Engineer: The target is the archaeal large ribosomal subunit protein uL29: MAILHVDEIRDMTAAEREVELEQLETELLNEKAVLAAGGAPENPGRIGELKRTIARVKTIQREEGDFDE
The starting nanobody, numbered sequentially, is: QVQLVESGGGLVQAGGSLRLSCAASGSTLSDYTTGWYRQAPGKERELVAAIIAQSGKPYYADSVKGRFTISRDNAKNTVYLQMNSLKPEDTAVYYCAAREGVFSPTYWGQGTQVTVSS

Computed backbone of the complex, before any changes:
């Protein structure tokens, strides 16, 4: 299990960060759906970890200028 | 466990087209985010295009937008990269890669050479 570190995110291209973000948001949605259905998450802190990682990726996207033309 | 086999590479003149194929075994590709990466001699490997698991949403590097199209055929368990308007700068070994989630291991194919002559 790996945490997505700032250095790794900064080394990505803009396209790579977009792909990572979409995957993270999909995983978050799936974890929330499991919880709403009464299931137990594999890791109790996973939703929080996903949210923090998503925020980190979005911050770096802005810092790196991914949304510039 | 997952095996990825690329095909469709070759030599083509600038302005030409190629279609790369990535056939998978041992998994259902719609459960994986699949991408094409390329690596030219002396350069770092870079993402060219990706197609997101389940949704099929495509993403492209800026250098290939409008020229390349990624697609998935679930019946054939195969992902394609249609490369149009090829440039000498597109010359590289192209690798197929698949990953089930951000924190999951990535499976890589052996690569297929694409050479674009001027």
């Amino acid at each position: 299990m790996a945490i997505l570190h700032v250095d790794e995110i900064r080394d990505m291209t803009a396209a790579e960060r977009e792909v990572e973000l979409e995957q993270l948001e999909t995983e978050l949605l799936n974890e929330k759906a499991v919880l709403a259905a009464g299931g137990a998450p594999e890791n109790p802190g996973r939703i929080g970890e996903l949210k923090r990682t998503i925020a980190r990726v979005k911050t770096i996207q802005r810092e790196e200028g991914d949304f510039d033309e | 466990q997952v095996q990825l086999v690329e095909s469709g590479g070759g030599l083509v003149q600038a302005g030409g087209s190629l279609r790369l194929s990535c056939a998978a075994s041992g998994s259902t590709l719609s459960d994986y985010t699949t991408g094409w990466y390329r690596q030219a001699p002396g350069k770092e490997r870079e993402l060219v295009a990706a197609i997101i698991a389940q949704s099929g949403k495509p993403y492209y590097a800026d250098s290939v937008k409008g020229r390349f199209t990624i697609s998935r055929d679930n019946a054939k368990n195969t992902v394609y990269l249609q490369m149009n308007s090829l440039k000498p700068e597109d010359t590289a070994v192209y690798y197929c890669a698949a990953r089930e989630g951000v924190f999951s291991p990535t499976y890589w194919g052996q690569g297929t050479q694409v050479t674009v002559s001027s």

Analyst: All structures and binding effects here are computed predictions, not experimental measurements.

Engineer: How does the nanobody mutation I52R, in CDR2, stack up against the starting parent?

Analyst: Behind it in predicted binding. Ile52 packs against the target's helical Glu22. Arginine might seem a natural partner for glutamate, but the variant finds no reliable pose, leaving the cause uncertain.

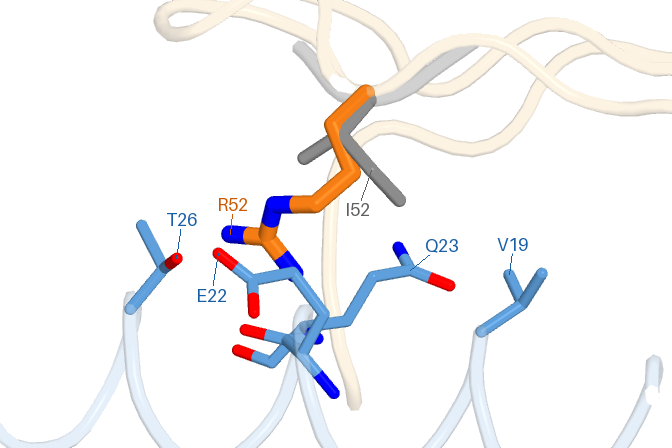
I52R overlaid on the parent's pose, with the old side chain gray, the new orange, and target Val19, Glu22, Gln23 and Thr26 blue. These views use one predicted model apiece and draw its polar contacts as dashes; the text counts only contacts that most of the models share.

Engineer: Would you expect G101S, in CDR3, to destabilise the complex?

Analyst: No, it is likely stabilised, and this becomes the parent. Serine, like glycine, only grazes target Gln23 and Glu27. However, binder Val102 gains packing against Glu27, and binder Phe103 against target Arg46, perhaps because serine restricts the loop's flexibility.

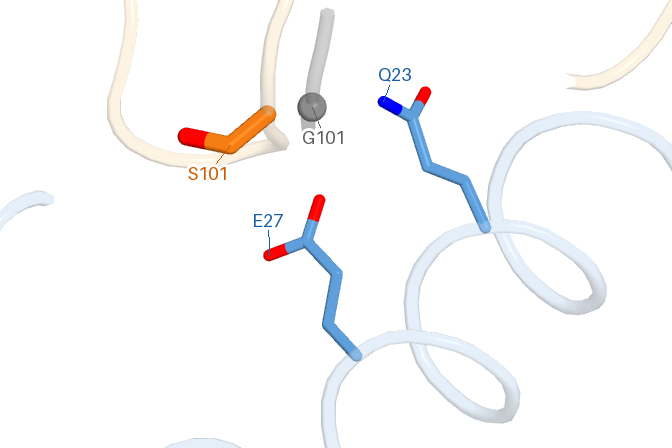
G101S beside target Gln23 and Glu27.

Engineer: Are Q54I in CDR2 and V102T together likely to gain or lose affinity?

Analyst: Likely to lose it. Ile54 merely brushes the target's Thr26. Thr102 adds a hydrogen bond to target Glu27, but trades packing on Gln23 and Glu27 for Glu20. Binder Arg99 also loses its hydrogen bond to Gln23. Neither mutation can be blamed separately.

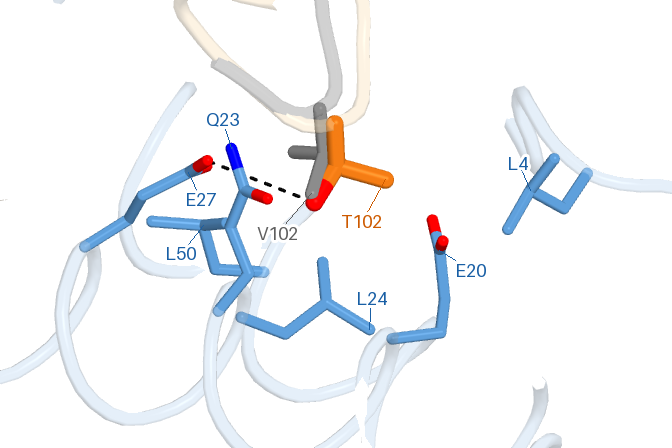
V102T among target Glu20, Gln23, Leu24 and Glu27.

Engineer: Does V102A with F103Q retain, exceed or fall short of the parent's binding?

Analyst: It is predicted to fall short. Ala102 keeps the backbone hydrogen bond to target Glu27 but loses valine's packing, while Gln103 leaves target Arg46 and Leu50 for Ile3. CDR3 probably gives up too much hydrophobic surface.

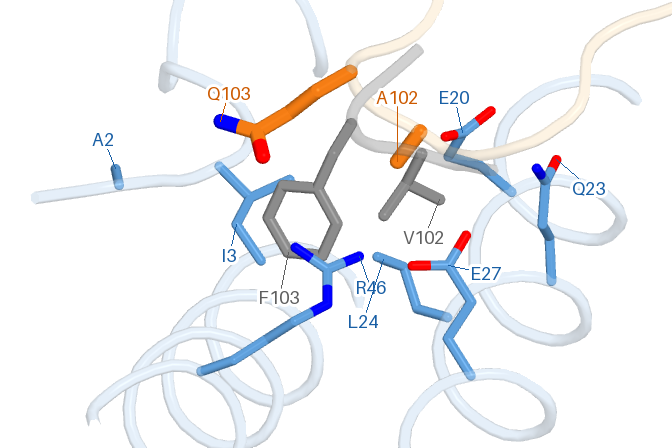
V102A and F103Q near target Ile3, Leu24, Glu27 and Arg46.

Engineer: Would I regret ordering V102T alone?

Analyst: Probably; predicted binding gets worse. Valine rests against target Gln23, Leu24 and Glu27. Threonine is similarly shaped but more polar, and without a dependable pose its contacts can't be judged.

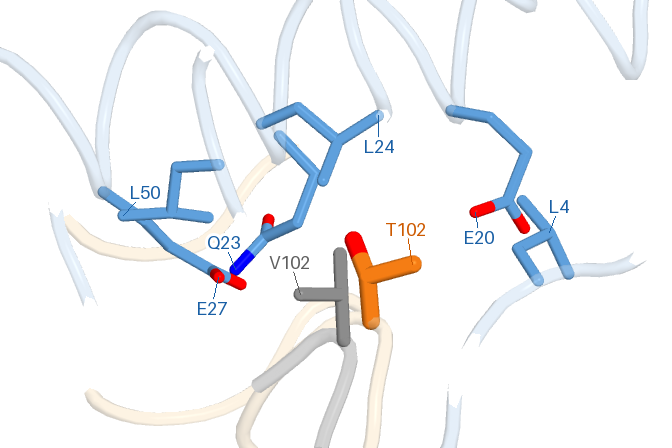
V102T near target Gln23, Leu24 and Glu27.

Engineer: Does R99K with V102Y, both in CDR3, undermine what the parent does well?

Analyst: Yes, in the prediction. Lys99 keeps arginine's charge but loses its salt bridge to target Glu20 and hydrogen bond to Gln23. Tyr102 reaches target Leu4, Leu50 and Thr53 and bonds to the backbone of Ala2 and Leu4, but abandons Glu27. The new contacts apparently don't repay the losses.

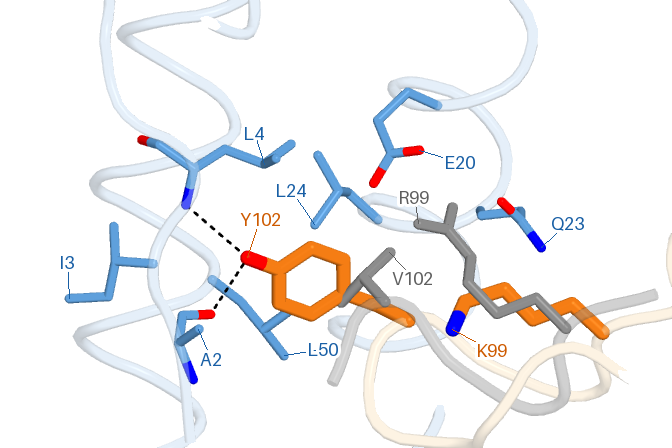
R99K and V102Y among target Ala2, Leu4, Glu20, Gln23 and Leu50.

Engineer: How does Y59I in CDR2, paired with V102T, compare with the parent?

Analyst: It comes out ahead in predicted binding, and both mutations carry forward. Ile59 loses tyrosine's hydrogen bond to target Glu22, but keeps packing on Glu18, Val19 and Glu22 and adds Ala15. Binder Lys57 gains a salt bridge to Glu22. Thr102 packs on target Leu4 and Leu24, hydrogen-bonding to Glu27 through backbone and side chain. Since V102T alone fared worse, Ile59 probably drives the gain or lets threonine fit.

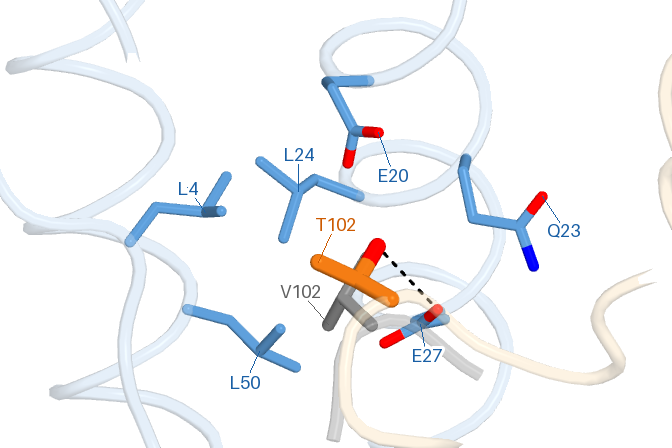
V102T beside target Leu4, Leu24 and Glu27.

Engineer: Would R99G with S101Q destabilise the complex?

Analyst: Yes, that is likely. Glycine cannot make Arg99's salt bridge to target Glu20, and Gln101 makes only glancing contacts. The pose shifts and binder Thr102 loses its bonds to target Glu27, suggesting that CDR3 has lost its anchoring.

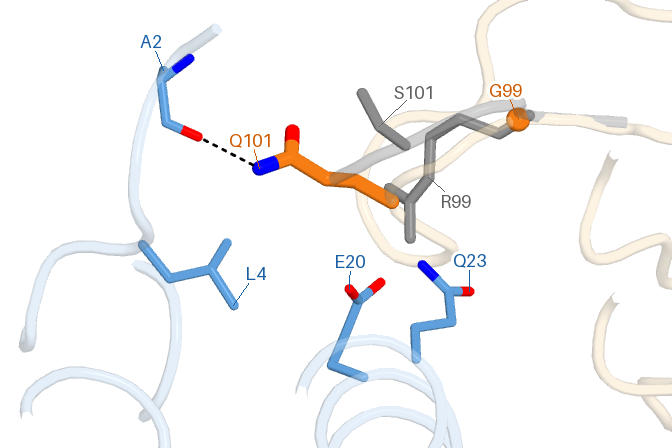
R99G and S101Q near target Leu4, Glu20 and Gln23, with the old binder overlaid on the new pose.

Engineer: Should I59A gain or lose affinity?

Analyst: It is predicted to lose a great deal. Isoleucine covers target Ala15, Glu18, Val19 and Glu22, whereas alanine scarcely reaches Glu18 and Val19. This helix face appears to need a substantial side chain.

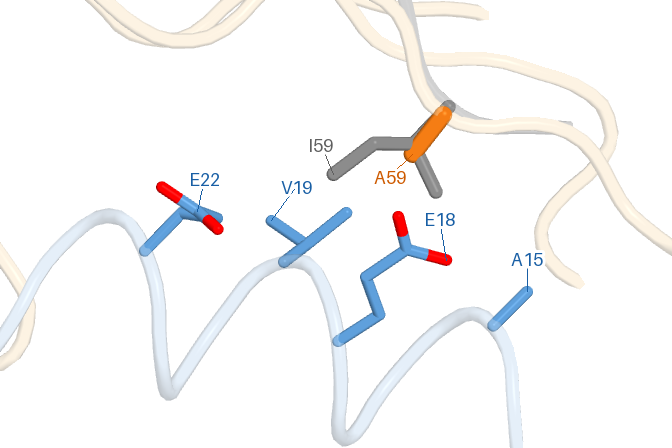
I59A facing target Ala15, Glu18, Val19 and Glu22.

Engineer: Where does I52V stand relative to the parent's binding?

Analyst: It is expected to retain it, so the parent stays. Valine keeps packing on target Glu22 and swaps Val19 for Gln23, while binder Ser55 gains a hydrogen bond to Glu22. A slightly smaller branched hydrophobe seems tolerated.

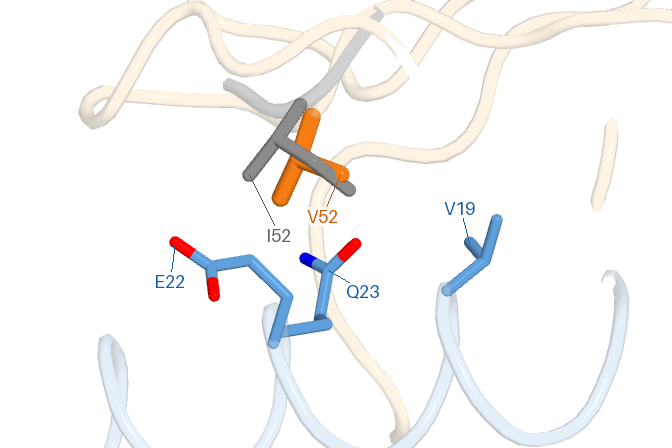
I52V beside target Val19, Glu22 and Gln23.

Engineer: Is A50S, in CDR2, something I'd regret ordering?

Analyst: Not really; predicted binding is about unchanged, and Ala50 stays. Both small residues only skim target Val19, so the hydroxyl probably has little to disturb.

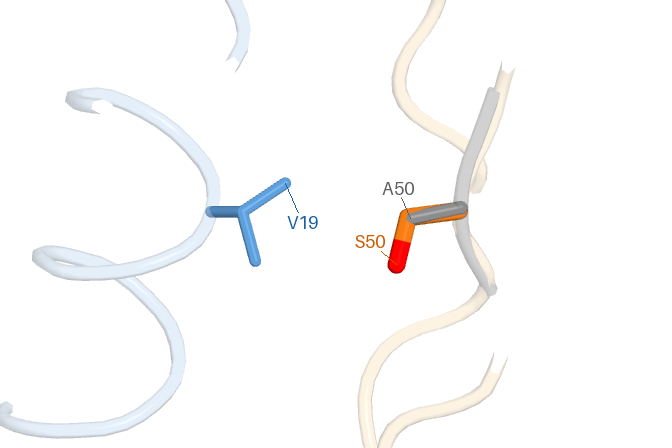
A50S beside target Val19.

Engineer: Does K57Y, also in CDR2, undermine the parent?

Analyst: No, it keeps pace in the prediction, though it isn't adopted. Tyrosine gives up lysine's salt bridges to target Glu18 and Glu22 but still packs on Glu22. Those bridges may be worth little, as is common on exposed surfaces.

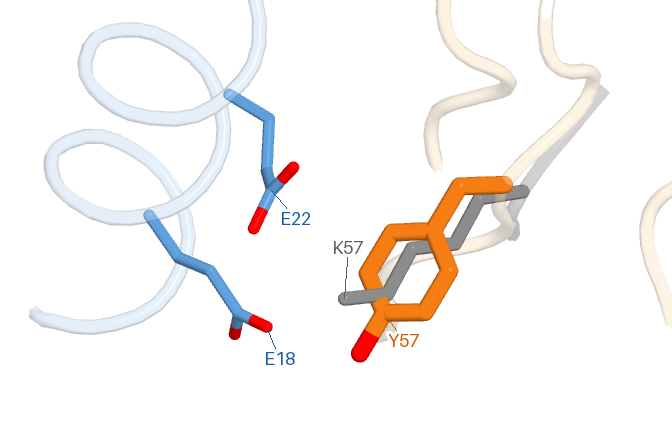
K57Y near target Glu18 and Glu22.

Engineer: How does S101A with F103R stack up?

Analyst: Ahead in predicted binding, making it the new parent. Ala101 touches the target as lightly as serine. Phe103 packs on the target's N-terminal loop, Arg46 and Leu50; Arg103 keeps packing on Ile3 in that loop, hydrogen-bonds to its backbone and forms a salt bridge with Glu8. These polar contacts plausibly explain the gain, though alanine may contribute.

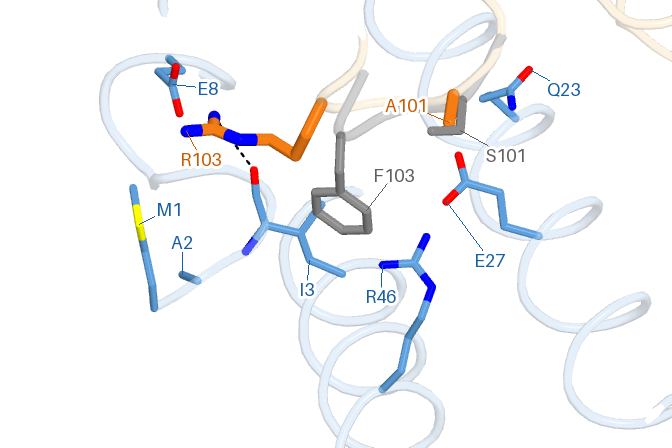
S101A and F103R near target Ile3, Glu8, Gln23 and Glu27.

Engineer: Would you expect T33S in CDR1, with I52T, to destabilise the complex?

Analyst: Yes, it probably does. Ser33 loses threonine's hydrogen bond to target Gln23, and the more polar Thr52 keeps Glu22 but loses Val19. Binder Ile59 also slips off Glu22. Either mutation could loosen the hold on the helix.

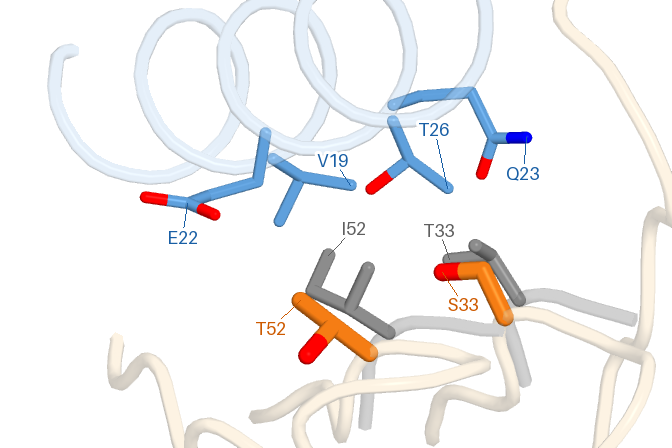
T33S and I52T facing target Val19, Glu22 and Gln23.

Engineer: Is T33H with T102R likely to gain or lose affinity?

Analyst: A large loss is predicted. His33 packs on target Glu22 and Gln23, but its hydrogen bond moves from Gln23 to Thr26. Arg102 forms a salt bridge with target Glu20 while surrendering the bonds to Glu27. Binder Ile52 and Ile59 lose some packing too, so the larger residues may disturb the fit.

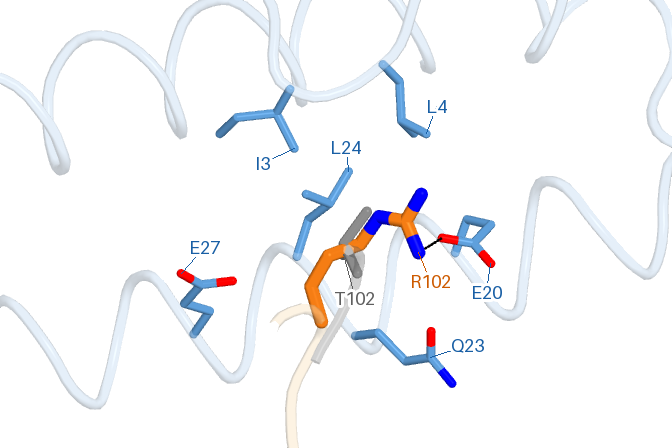
T102R among target Leu4, Glu20, Leu24 and Glu27.

Engineer: Does I52L with I59V match the parent's binding?

Analyst: It is predicted to fall far short. Leu52 loses target Val19, and Val59 touches Ala15 but no longer packs on Glu22. Both remain hydrophobic, so shape and reach probably matter, although these modest contact changes don't fully explain so large a drop.

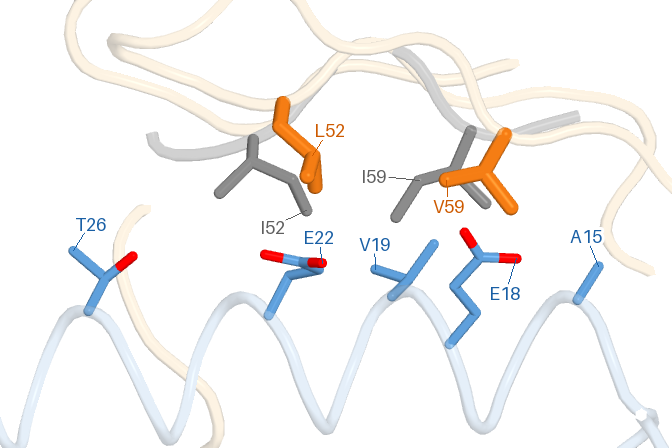
I52L and I59V along target Ala15, Glu18, Val19 and Glu22.

Engineer: Would I regret ordering A101G with T102D?

Analyst: Probably, as modelled binding weakens. Gly101, like alanine, hardly contacts the target. Asp102 gains a salt bridge to target Arg46, but replaces threonine's hydrogen bonds with a negative charge beside Glu27. Repulsion is a plausible cause, as is a looser loop.

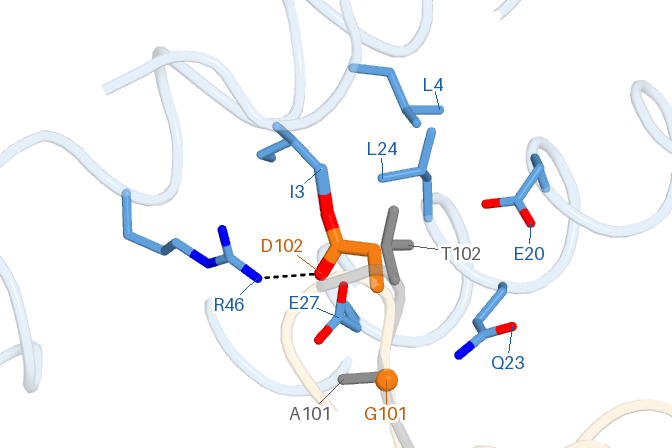
A101G and T102D near target Leu24, Glu27 and Arg46.

Engineer: Does A53N in CDR2, with T102R, undermine the parent's strengths?

Analyst: Yes, severely in the prediction. Asn53, like alanine, only brushes target Thr26. Arg102 loses threonine's bonds to target Glu27 and its packing on Ile3, Leu4 and Leu24, while binder Arg103 stops packing on Ile3. Both pairs containing Arg102 fare much worse, which casts suspicion on it without isolating it.

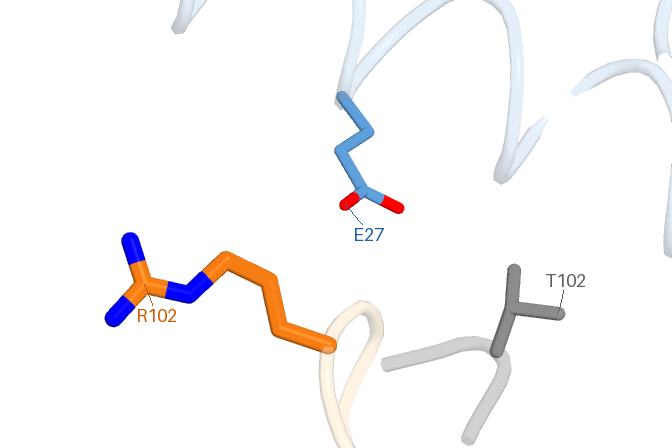
T102R near target Glu27, with the old binder overlaid on the new pose.

Engineer: Which design is best overall?

Analyst: The one carrying Y59I, G101A, V102T and F103R. Its predicted binding is far better than the start's, with moderate confidence in the interface.
Its sequence is: QVQLVESGGGLVQAGGSLRLSCAASGSTLSDYTTGWYRQAPGKERELVAAIIAQSGKPIYADSVKGRFTISRDNAKNTVYLQMNSLKPEDTAVYYCAAREATRSPTYWGQGTQVTVSS

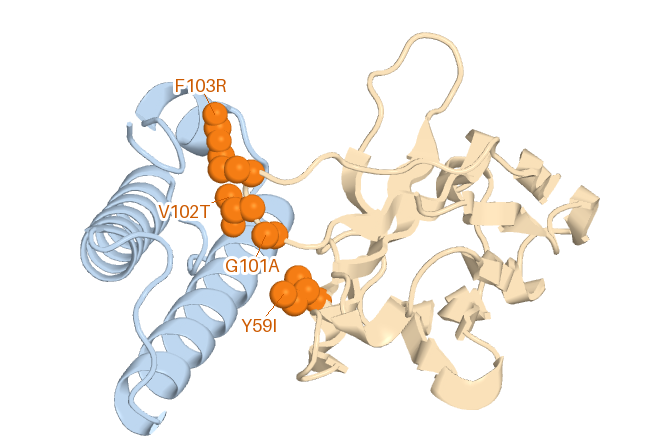
The final complex, with the target pale blue, the binder pale orange and side chains differing from the start as orange spheres.

Engineer: What does this target want from a binder?

Analyst: The predictions favor branched hydrophobes against the target helix around Val19 and Glu22: isoleucine at binder position 59, and isoleucine or valine at 52. Framework Leu47 extends that cover to target Ala15 and Glu16.

They also favor polar anchors, though the evidence comes mostly from paired mutations: binder Thr33 to target Gln23, Arg99 to Glu20, and Arg103 to Glu8 and the Ile3 backbone. Position 102 suits a compact residue that packs on target Leu24 and bonds to Glu27, with threonine favored only alongside Ile59. Position 101 suits alanine or serine, while 50 and 57 tolerate the changes tried.

The predictions argue against shrinking position 59, removing Arg99, or putting a charge at 52 or 102. Although the target is rich in glutamate, a new salt bridge doesn't reliably make up for lost packing and hydrogen bonds.